Student: An arginine on a helix of CadC, the cadmium resistance transcriptional regulator from Bacillota, sits amid the site this 88-residue minibinder is modelled against.

The target is: MEKVRKEDSCEVYCFDEEKVNRVKQQIEEHETLDIVKVFKALADDTRLKVAYALCQEEELCVCDVSNIIGSSTATASHHLRLLRNMGLATYRKEGKLVFYSLHDEHLKQLITLAFAQRKEITL

The starting binder is: MKKLDKKKIMKFMKKYVSEESAEKVFKAMEEAFAKADDPEEPAKLYETEDGYYFFLDTEENENGEEELFIIAYNEDYNEIDKEFVAIL

The two are predicted to dock like this:
Amino acid sequence: MEKVRKEDSCEVYCFDEEKVNRVKQQIEEHETLDIVKVFKALADDTRLKVAYALCQEEELCVCDVSNIIGSSTATASHHLRLLRNMGLATYRKEGKLVFYSLHDEHLKQLITLAFAQRKEITL
Amino acid sequence: MKKLDKKKIMKFMKKYVSEESAEKVFKAMEEAFAKADDPEEPAKLYETEDGYYFFLDTEENENGEEELFIIAYNEDYNEIDKEFVAIL
Repeated sequence: MEKVRKEDSCEVYCFDEEKVNRVKQQIEEHETLDIVKVFKALADDTRLKVAYALCQEEELCVCDVSNIIGSSTATASHHLRLLRNMGLATYRKEGKLVFYSLHDEHLKQLITLAFAQRKEITL
Repeated sequence: MKKLDKKKIMKFMKKYVSEESAEKVFKAMEEAFAKADDPEEPAKLYETEDGYYFFLDTEENENGEEELFIIAYNEDYNEIDKEFVAIL
């Protein structure tokens, strides 16, 4: 018979000091609050859709984003500027058009993976 | 040169942050706004120690005029308030 427990914790208090210290140091080598800001920035339905759209193409103009997410151009422009000011997107101008891009390959992988795994996430 | 309405902007920000924080943000807004040559430059997100953010942003109205707004965000980047400031 497999061991069945009602608790979600170890049966005794013990810890591997070297493993704990190693992982603790690995965490301390990062600015975790900056990482939290990235997740907070993506924790909005519209912003997430905009960010995902930027992952799928090298660049998109504001009108493209507006049509993709089904919003007004004002709404799309606002979210794009907000993402830029959060440091997640960059932009360039060509005449009267403004084009936005998301070039961080790790960030693109994070966003893309989240969309690919949506079937496995149950709330 | 373009000039921000300090009284209006300070009154808006002081609903959420201390006067000291609002003054620091306004000074940064004024400096950045005076140097802006293009519509996207006023669109800056200003973080405060009080846990609120302010976004000075523009929208084009139906007459082709740029309208300037100040927007407040909480620490989760959710919009909590918005106020018209000026036509640029």

Tutor: That is the target's Arg81. Every structure here, and every gain, loss or tie in binding, is computed rather than measured.

Student: The first trial makes binder mutations D57N and Y77F. Asp57 salt-bridges target Arg81 and hydrogen-bonds to His78; Tyr77 lies against target Lys40, Ala41 and Met86.

Tutor: Predicted binding is stronger, making this the working design. Asn57 hydrogen-bonds to both partners, Phe77 keeps the tyrosine's contacts, and binder Leu45 and Thr58 gain bonds to target Asn85 and Arg81, respectively. The charge and hydroxyl seem dispensable.

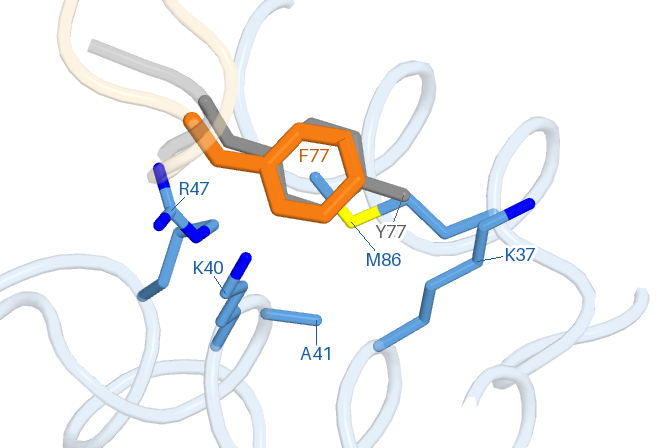
Y77F, old side chain gray and new orange, with target Lys40, Ala41 and Met86 in blue. Throughout, dashed lines are the polar contacts of just the one model drawn; only those that persist from model to model count as bonds in the text.

Student: What about E40R, L45V and E47D? Glu40 pairs with target Arg81, Leu45 covers target Leu82 and Asn85, and Glu47 pairs with target Lys37.

Tutor: Predicted binding is much weaker, with no reliable pose. Placing arginine beside Arg81 may cause repulsion.

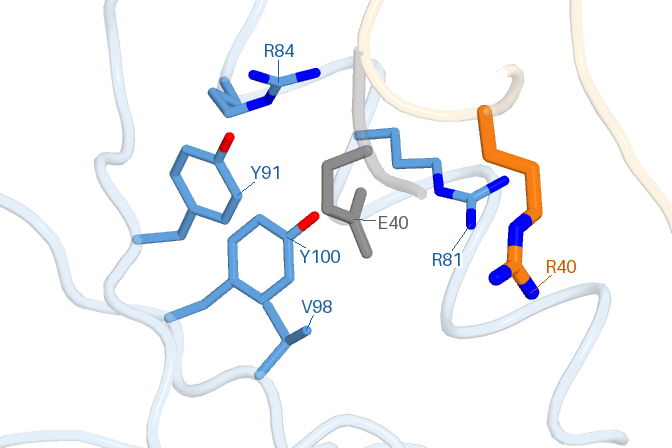
E40R overlaid on the earlier pose, near target Arg81 and Arg84.

Student: And E41H, E47D and F77L? Glu41 grazes target Tyr91, Glu47 has its salt bridge, and Phe77 rests on target Ala41 and Met86.

Tutor: Binding is predicted to be weaker, and the placement is uncertain. Aspartate may reach target Lys37 poorly, but no mutation is isolated.

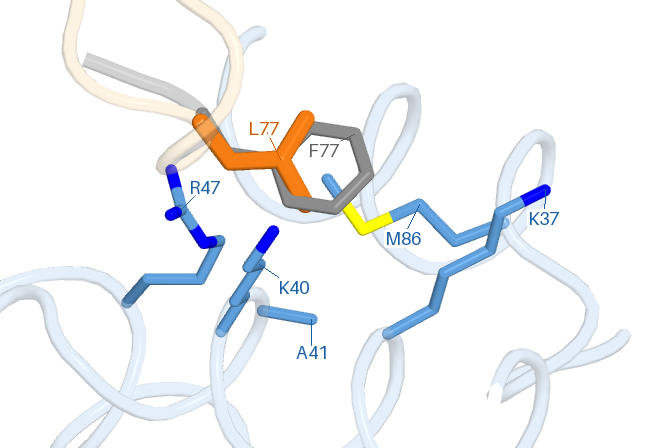
F77L beside target Lys40, Ala41 and Met86.

Student: Next come D38M and N57T. Asp38 salt-bridges target Lys93, while Asn57 bonds to target His78 and Arg81.

Tutor: The pair gives far weaker predicted binding and no dependable pose. Methionine cannot form that bridge, and threonine may be too short for both bonds.

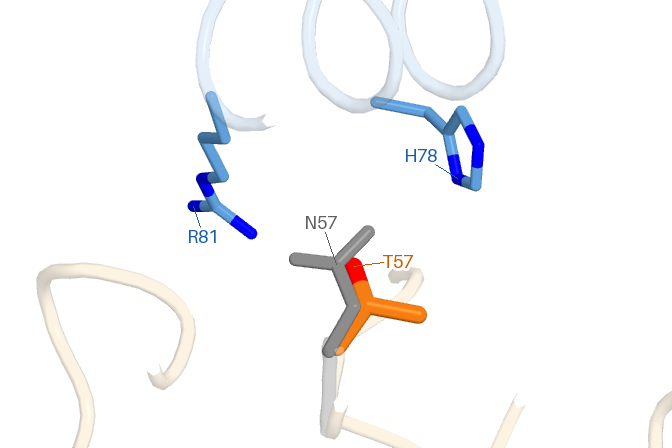
N57T overlaid on the earlier pose, with target His78 and Arg81.

Student: How do F55Y, N57L and E75L fare? Phe55 lies against target His78, Arg81 and Leu82, Asn57 bonds to the first two, and Glu75 brushes target Lys40.

Tutor: Much weaker in predicted binding, without a trustworthy pose. Leucine's inability to make asparagine's side-chain hydrogen bonds is one plausible cause.

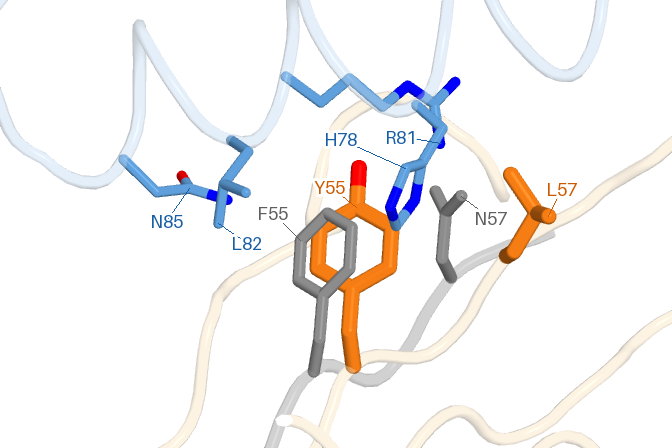
F55Y and N57L with target His78, Arg81 and Leu82.

Student: Then A43G and E75K? Ala43 touches target Arg81 and bonds through its backbone to Arg84 and Asn85; Glu75 is near target Lys40.

Tutor: Predicted binding is far weaker, the complex unresolved. Glycine may loosen the loop, and lysine adds positive charge near a positive surface.

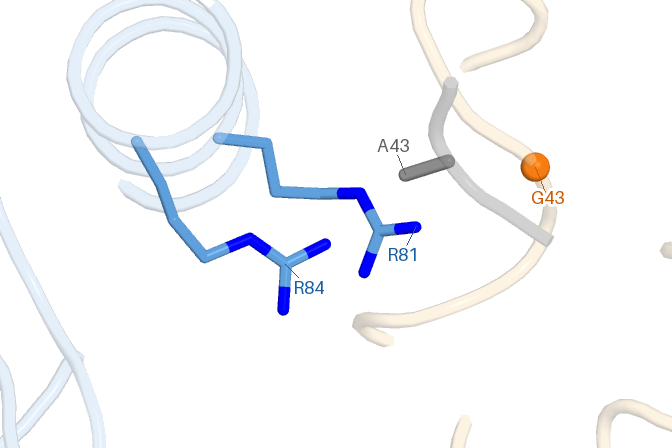
A43G beside target Arg81 and Arg84.

Student: What of A43R, F55H and F77W? Ala43 and Phe55 both touch target Arg81, and Phe77 covers the target's Met86 patch.

Tutor: Expected binding is much weaker, and no clear pose emerges. Arginine and tryptophan might crowd their sites, while histidine offers a more polar ring.

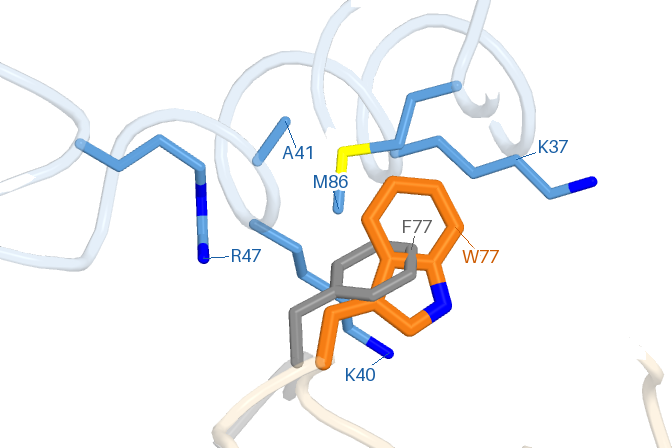
F77W with target Lys40, Ala41 and Met86.

Student: And P39D with L45N? Pro39 skims target Arg81; Leu45 sits against target Leu82 and Asn85.

Tutor: These leave predicted binding far weaker and the pose unsettled. Polar asparagine probably suits Leu82 poorly, though losing proline's rigidity could also matter.

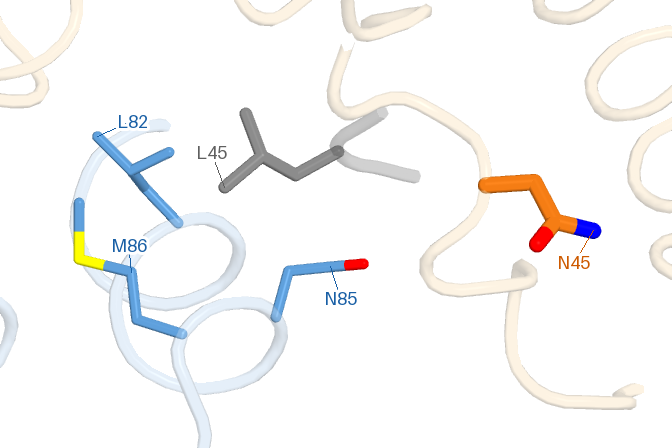
L45N overlaid on the earlier pose, near target Leu82 and Asn85.

Student: Now F55V and T58I. Phe55 spans target His78, Arg81 and Leu82, and Thr58 bonds to that arginine through backbone and side chain.

Tutor: Computed binding is much weaker, with no firm placement. Valine probably covers too little of the helix, and isoleucine lacks threonine's hydroxyl.

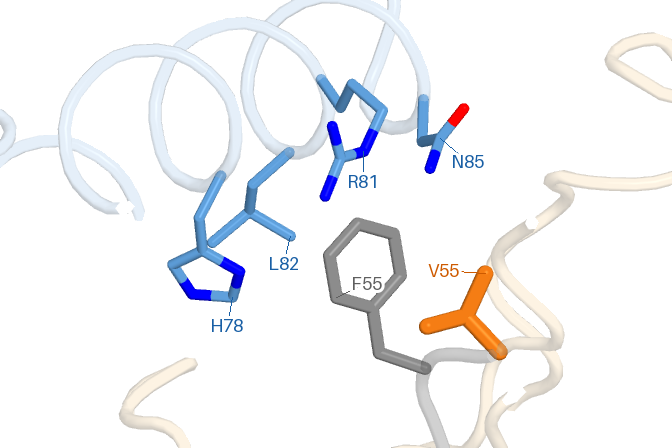
F55V with target His78, Arg81 and Leu82.

Student: How about V25T, E75S and V85I? Neither valine, one helical and one in a strand, steadily touches the target; Glu75 grazes target Lys40.

Tutor: Predicted binding is stronger, and all three join the working design. Ser75's backbone bonds to Lys40, and binder Ile71 now meets target His78. Serine may let its loop settle closer, though the other mutations could act indirectly.

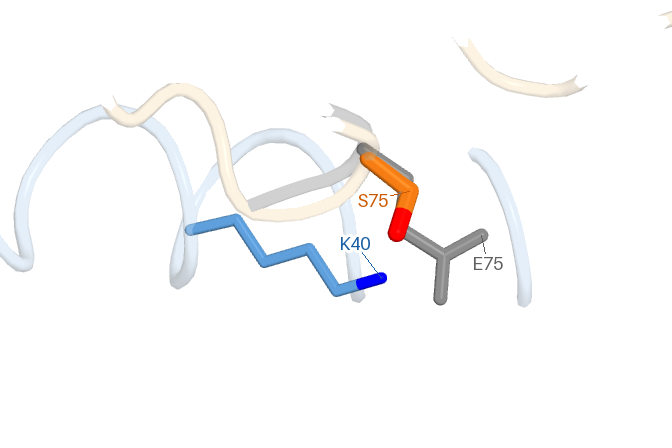
E75S beside target Lys40.

Student: Next are E40Q, L45Q and F55L. Glu40 salt-bridges target Arg81 and hydrogen-bonds to Tyr100; Leu45 and Phe55 share target Leu82.

Tutor: Far weaker binding is predicted, without a credible pose. Removing a charge while thinning the hydrophobic cover of Leu82 may be responsible.

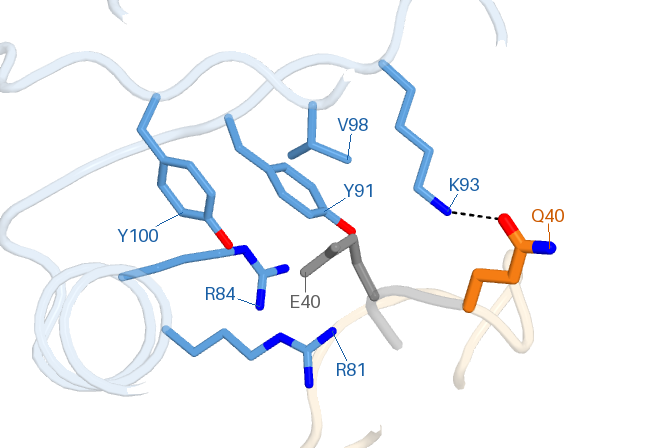
E40Q among target Arg81, Tyr91 and Tyr100.

Student: And F55Y with I71W? Both old residues contact target His78 from neighbouring strands.

Tutor: Predicted binding becomes much weaker. Tyr55 hydrogen-bonds to the backbone of target His78 and Leu82 but leaves Arg81, and Trp71 still touches His78. Binder Thr58 loses its backbone bond to Arg81, so the added bulk may disturb that arginine despite the new bonds.

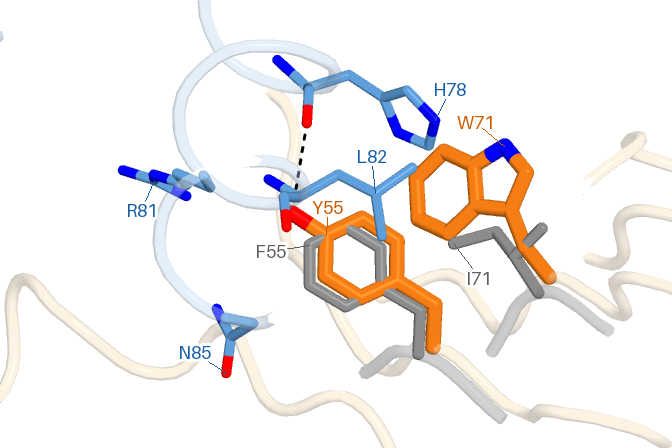
F55Y and I71W with target His78, Arg81 and Leu82.

Student: What about E40D, K44E and L45H? Glu40 links target Arg81 and Tyr100, Lys44 brushes target Asn85, and Leu45 covers target Leu82.

Tutor: The prediction is far weaker binding, with the arrangement uncertain. Aspartate keeps the charge but may lack reach, and histidine may replace leucine poorly.

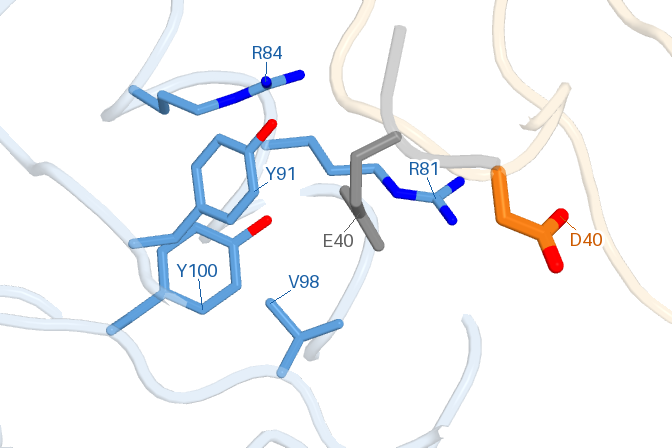
E40D overlaid on the earlier pose, near target Arg81 and Tyr100.

Student: Then I9V, E30Q and P39A? Helical Ile9 and Glu30 have no lasting target contact; Pro39 lightly touches target Arg81 and Lys93.

Tutor: Binding is predicted to be stronger, so these carry forward. Val9 and Gln30 stay off the interface. The backbones of Ala39 and Asp38 bond to target Lys93, and binder Glu41 engages target Arg81 and Tyr91, while binder Asp38 and Glu40 lose their salt bridges. Removing proline plausibly lets this loop rearrange.

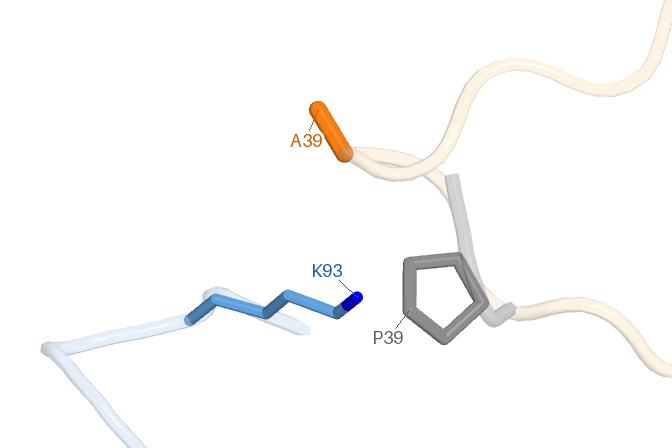
P39A near target Lys93, with the old binder overlaid on the new pose.

Student: And P42K with F77L? Pro42 rests on target Arg81, and Phe77 on target Lys40, Ala41 and Met86.

Tutor: Stronger predicted binding brings both into the working design. Leu77 keeps the ring's contacts, while Lys42 makes no steady ones. Binder Asp38 and Glu40 regain their salt bridges as Glu41 loses its bonds, perhaps through a freer loop. F77L's earlier setback may therefore reflect its companion mutations or that earlier background.

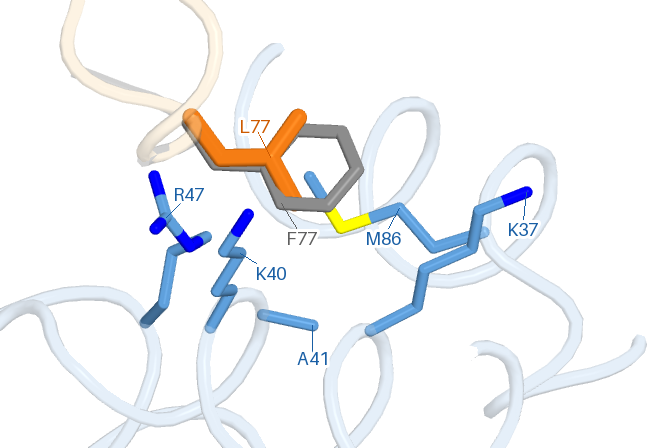
F77L against target Lys40, Ala41 and Met86.

Student: What do T58Y and D76E do? Thr58 hydrogen-bonds to target Arg81; Asp76 skims target Lys40 and Arg47.

Tutor: They make predicted binding weaker. Tyr58 retains only the backbone bond, Glu76 just grazes Lys40, and some contacts to target Ala41, His78 and Arg84 disappear. Threonine's compact hydroxyl seems better placed.

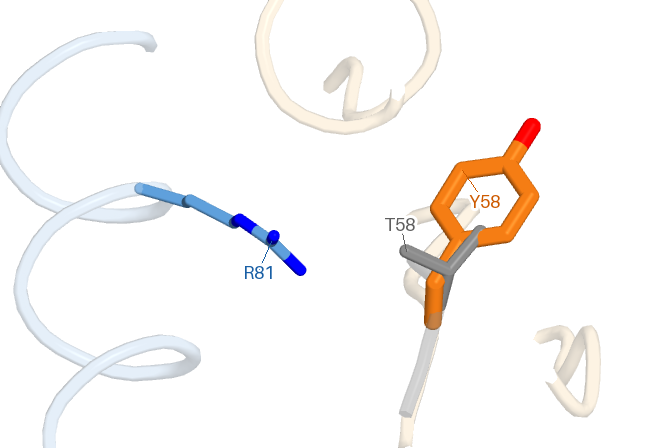
T58Y beside target Arg81.

Student: How about F55M and L77Y? Phe55 covers target His78, Arg81 and Leu82; Leu77 occupies the target's Met86 patch.

Tutor: Predicted binding is weaker. Tyr77 preserves leucine's contacts, but Met55 touches only Leu82, and binder Asn57 and Ile71 lose target His78. The flat phenyl ring probably organizes this region.

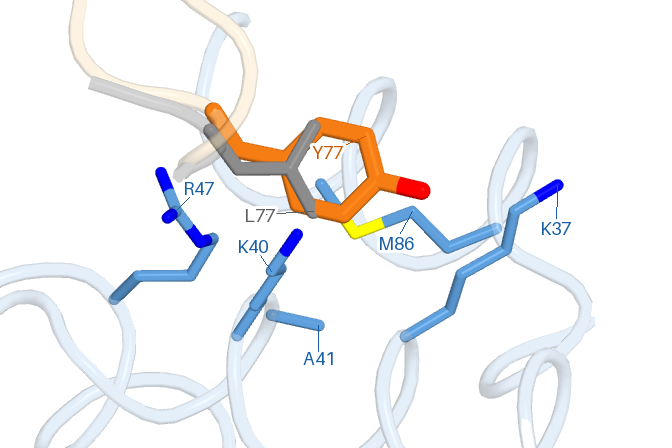
L77Y with target Lys40, Ala41 and Met86.

Student: And E59K with I71T? Glu59 lies against target Ala74, and Ile71 against target His78.

Tutor: Predicted binding is about unchanged, so the working design stays. Lys59 still meets Ala74, while Thr71 scarcely reaches His78, suggesting some tolerance at both positions.

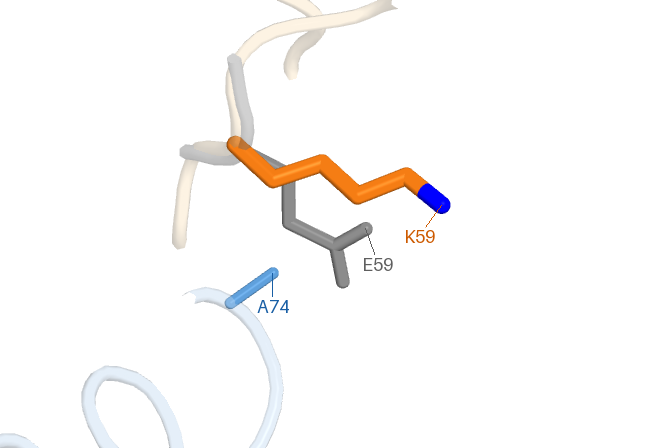
E59K beside target Ala74.

Student: Which design is best overall?

Tutor: The one carrying I9V, V25T, E30Q, P39A, P42K, D57N, E75S, Y77L and V85I. Its predicted binding is far stronger than the start's, and its interface is confidently modelled.

Its sequence is: MKKLDKKKVMKFMKKYVSEESAEKTFKAMQEAFAKADDAEEKAKLYETEDGYYFFLNTEENENGEEELFIIAYNSDLNEIDKEFIAIL

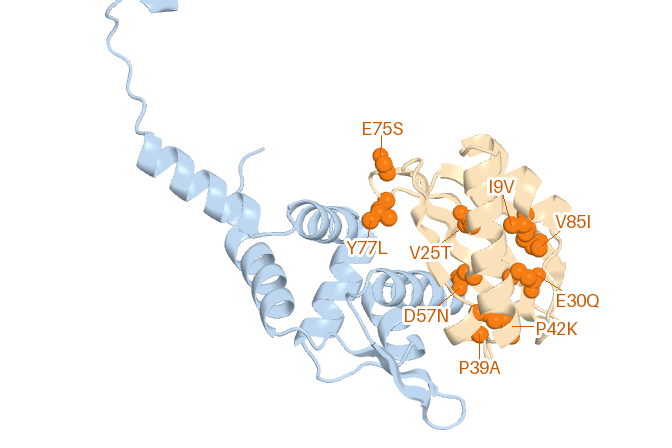
The final complex, target pale blue and binder pale orange, with side chains that differ from the start as orange spheres.

Student: So what does this target want from a binder?

Tutor: The predictions favor a hydrophobic centre, with binder Phe55 and Leu45 over target Leu82, edged by binder Tyr73. Target Arg81 is best surrounded by binder Asn57 and Thr58 for hydrogen bonds and Glu40 for charge and reach. Acidic binder Asp38 and Glu47 pair with target Lys93 and Lys37.

In the binder's loops, they favor small residues making backbone bonds, Ala43 and Ser75, and a hydrophobic side chain at 77, where leucine suffices. Replacing the prolines at 39 and 42 with alanine and lysine also accompanies predicted gains.

They disfavor replacing Phe55 or Glu40, putting polar residues at 45, and adding bulk at 43, 58 or 71. Since the mutations always come in groups, each single-position preference remains an inference.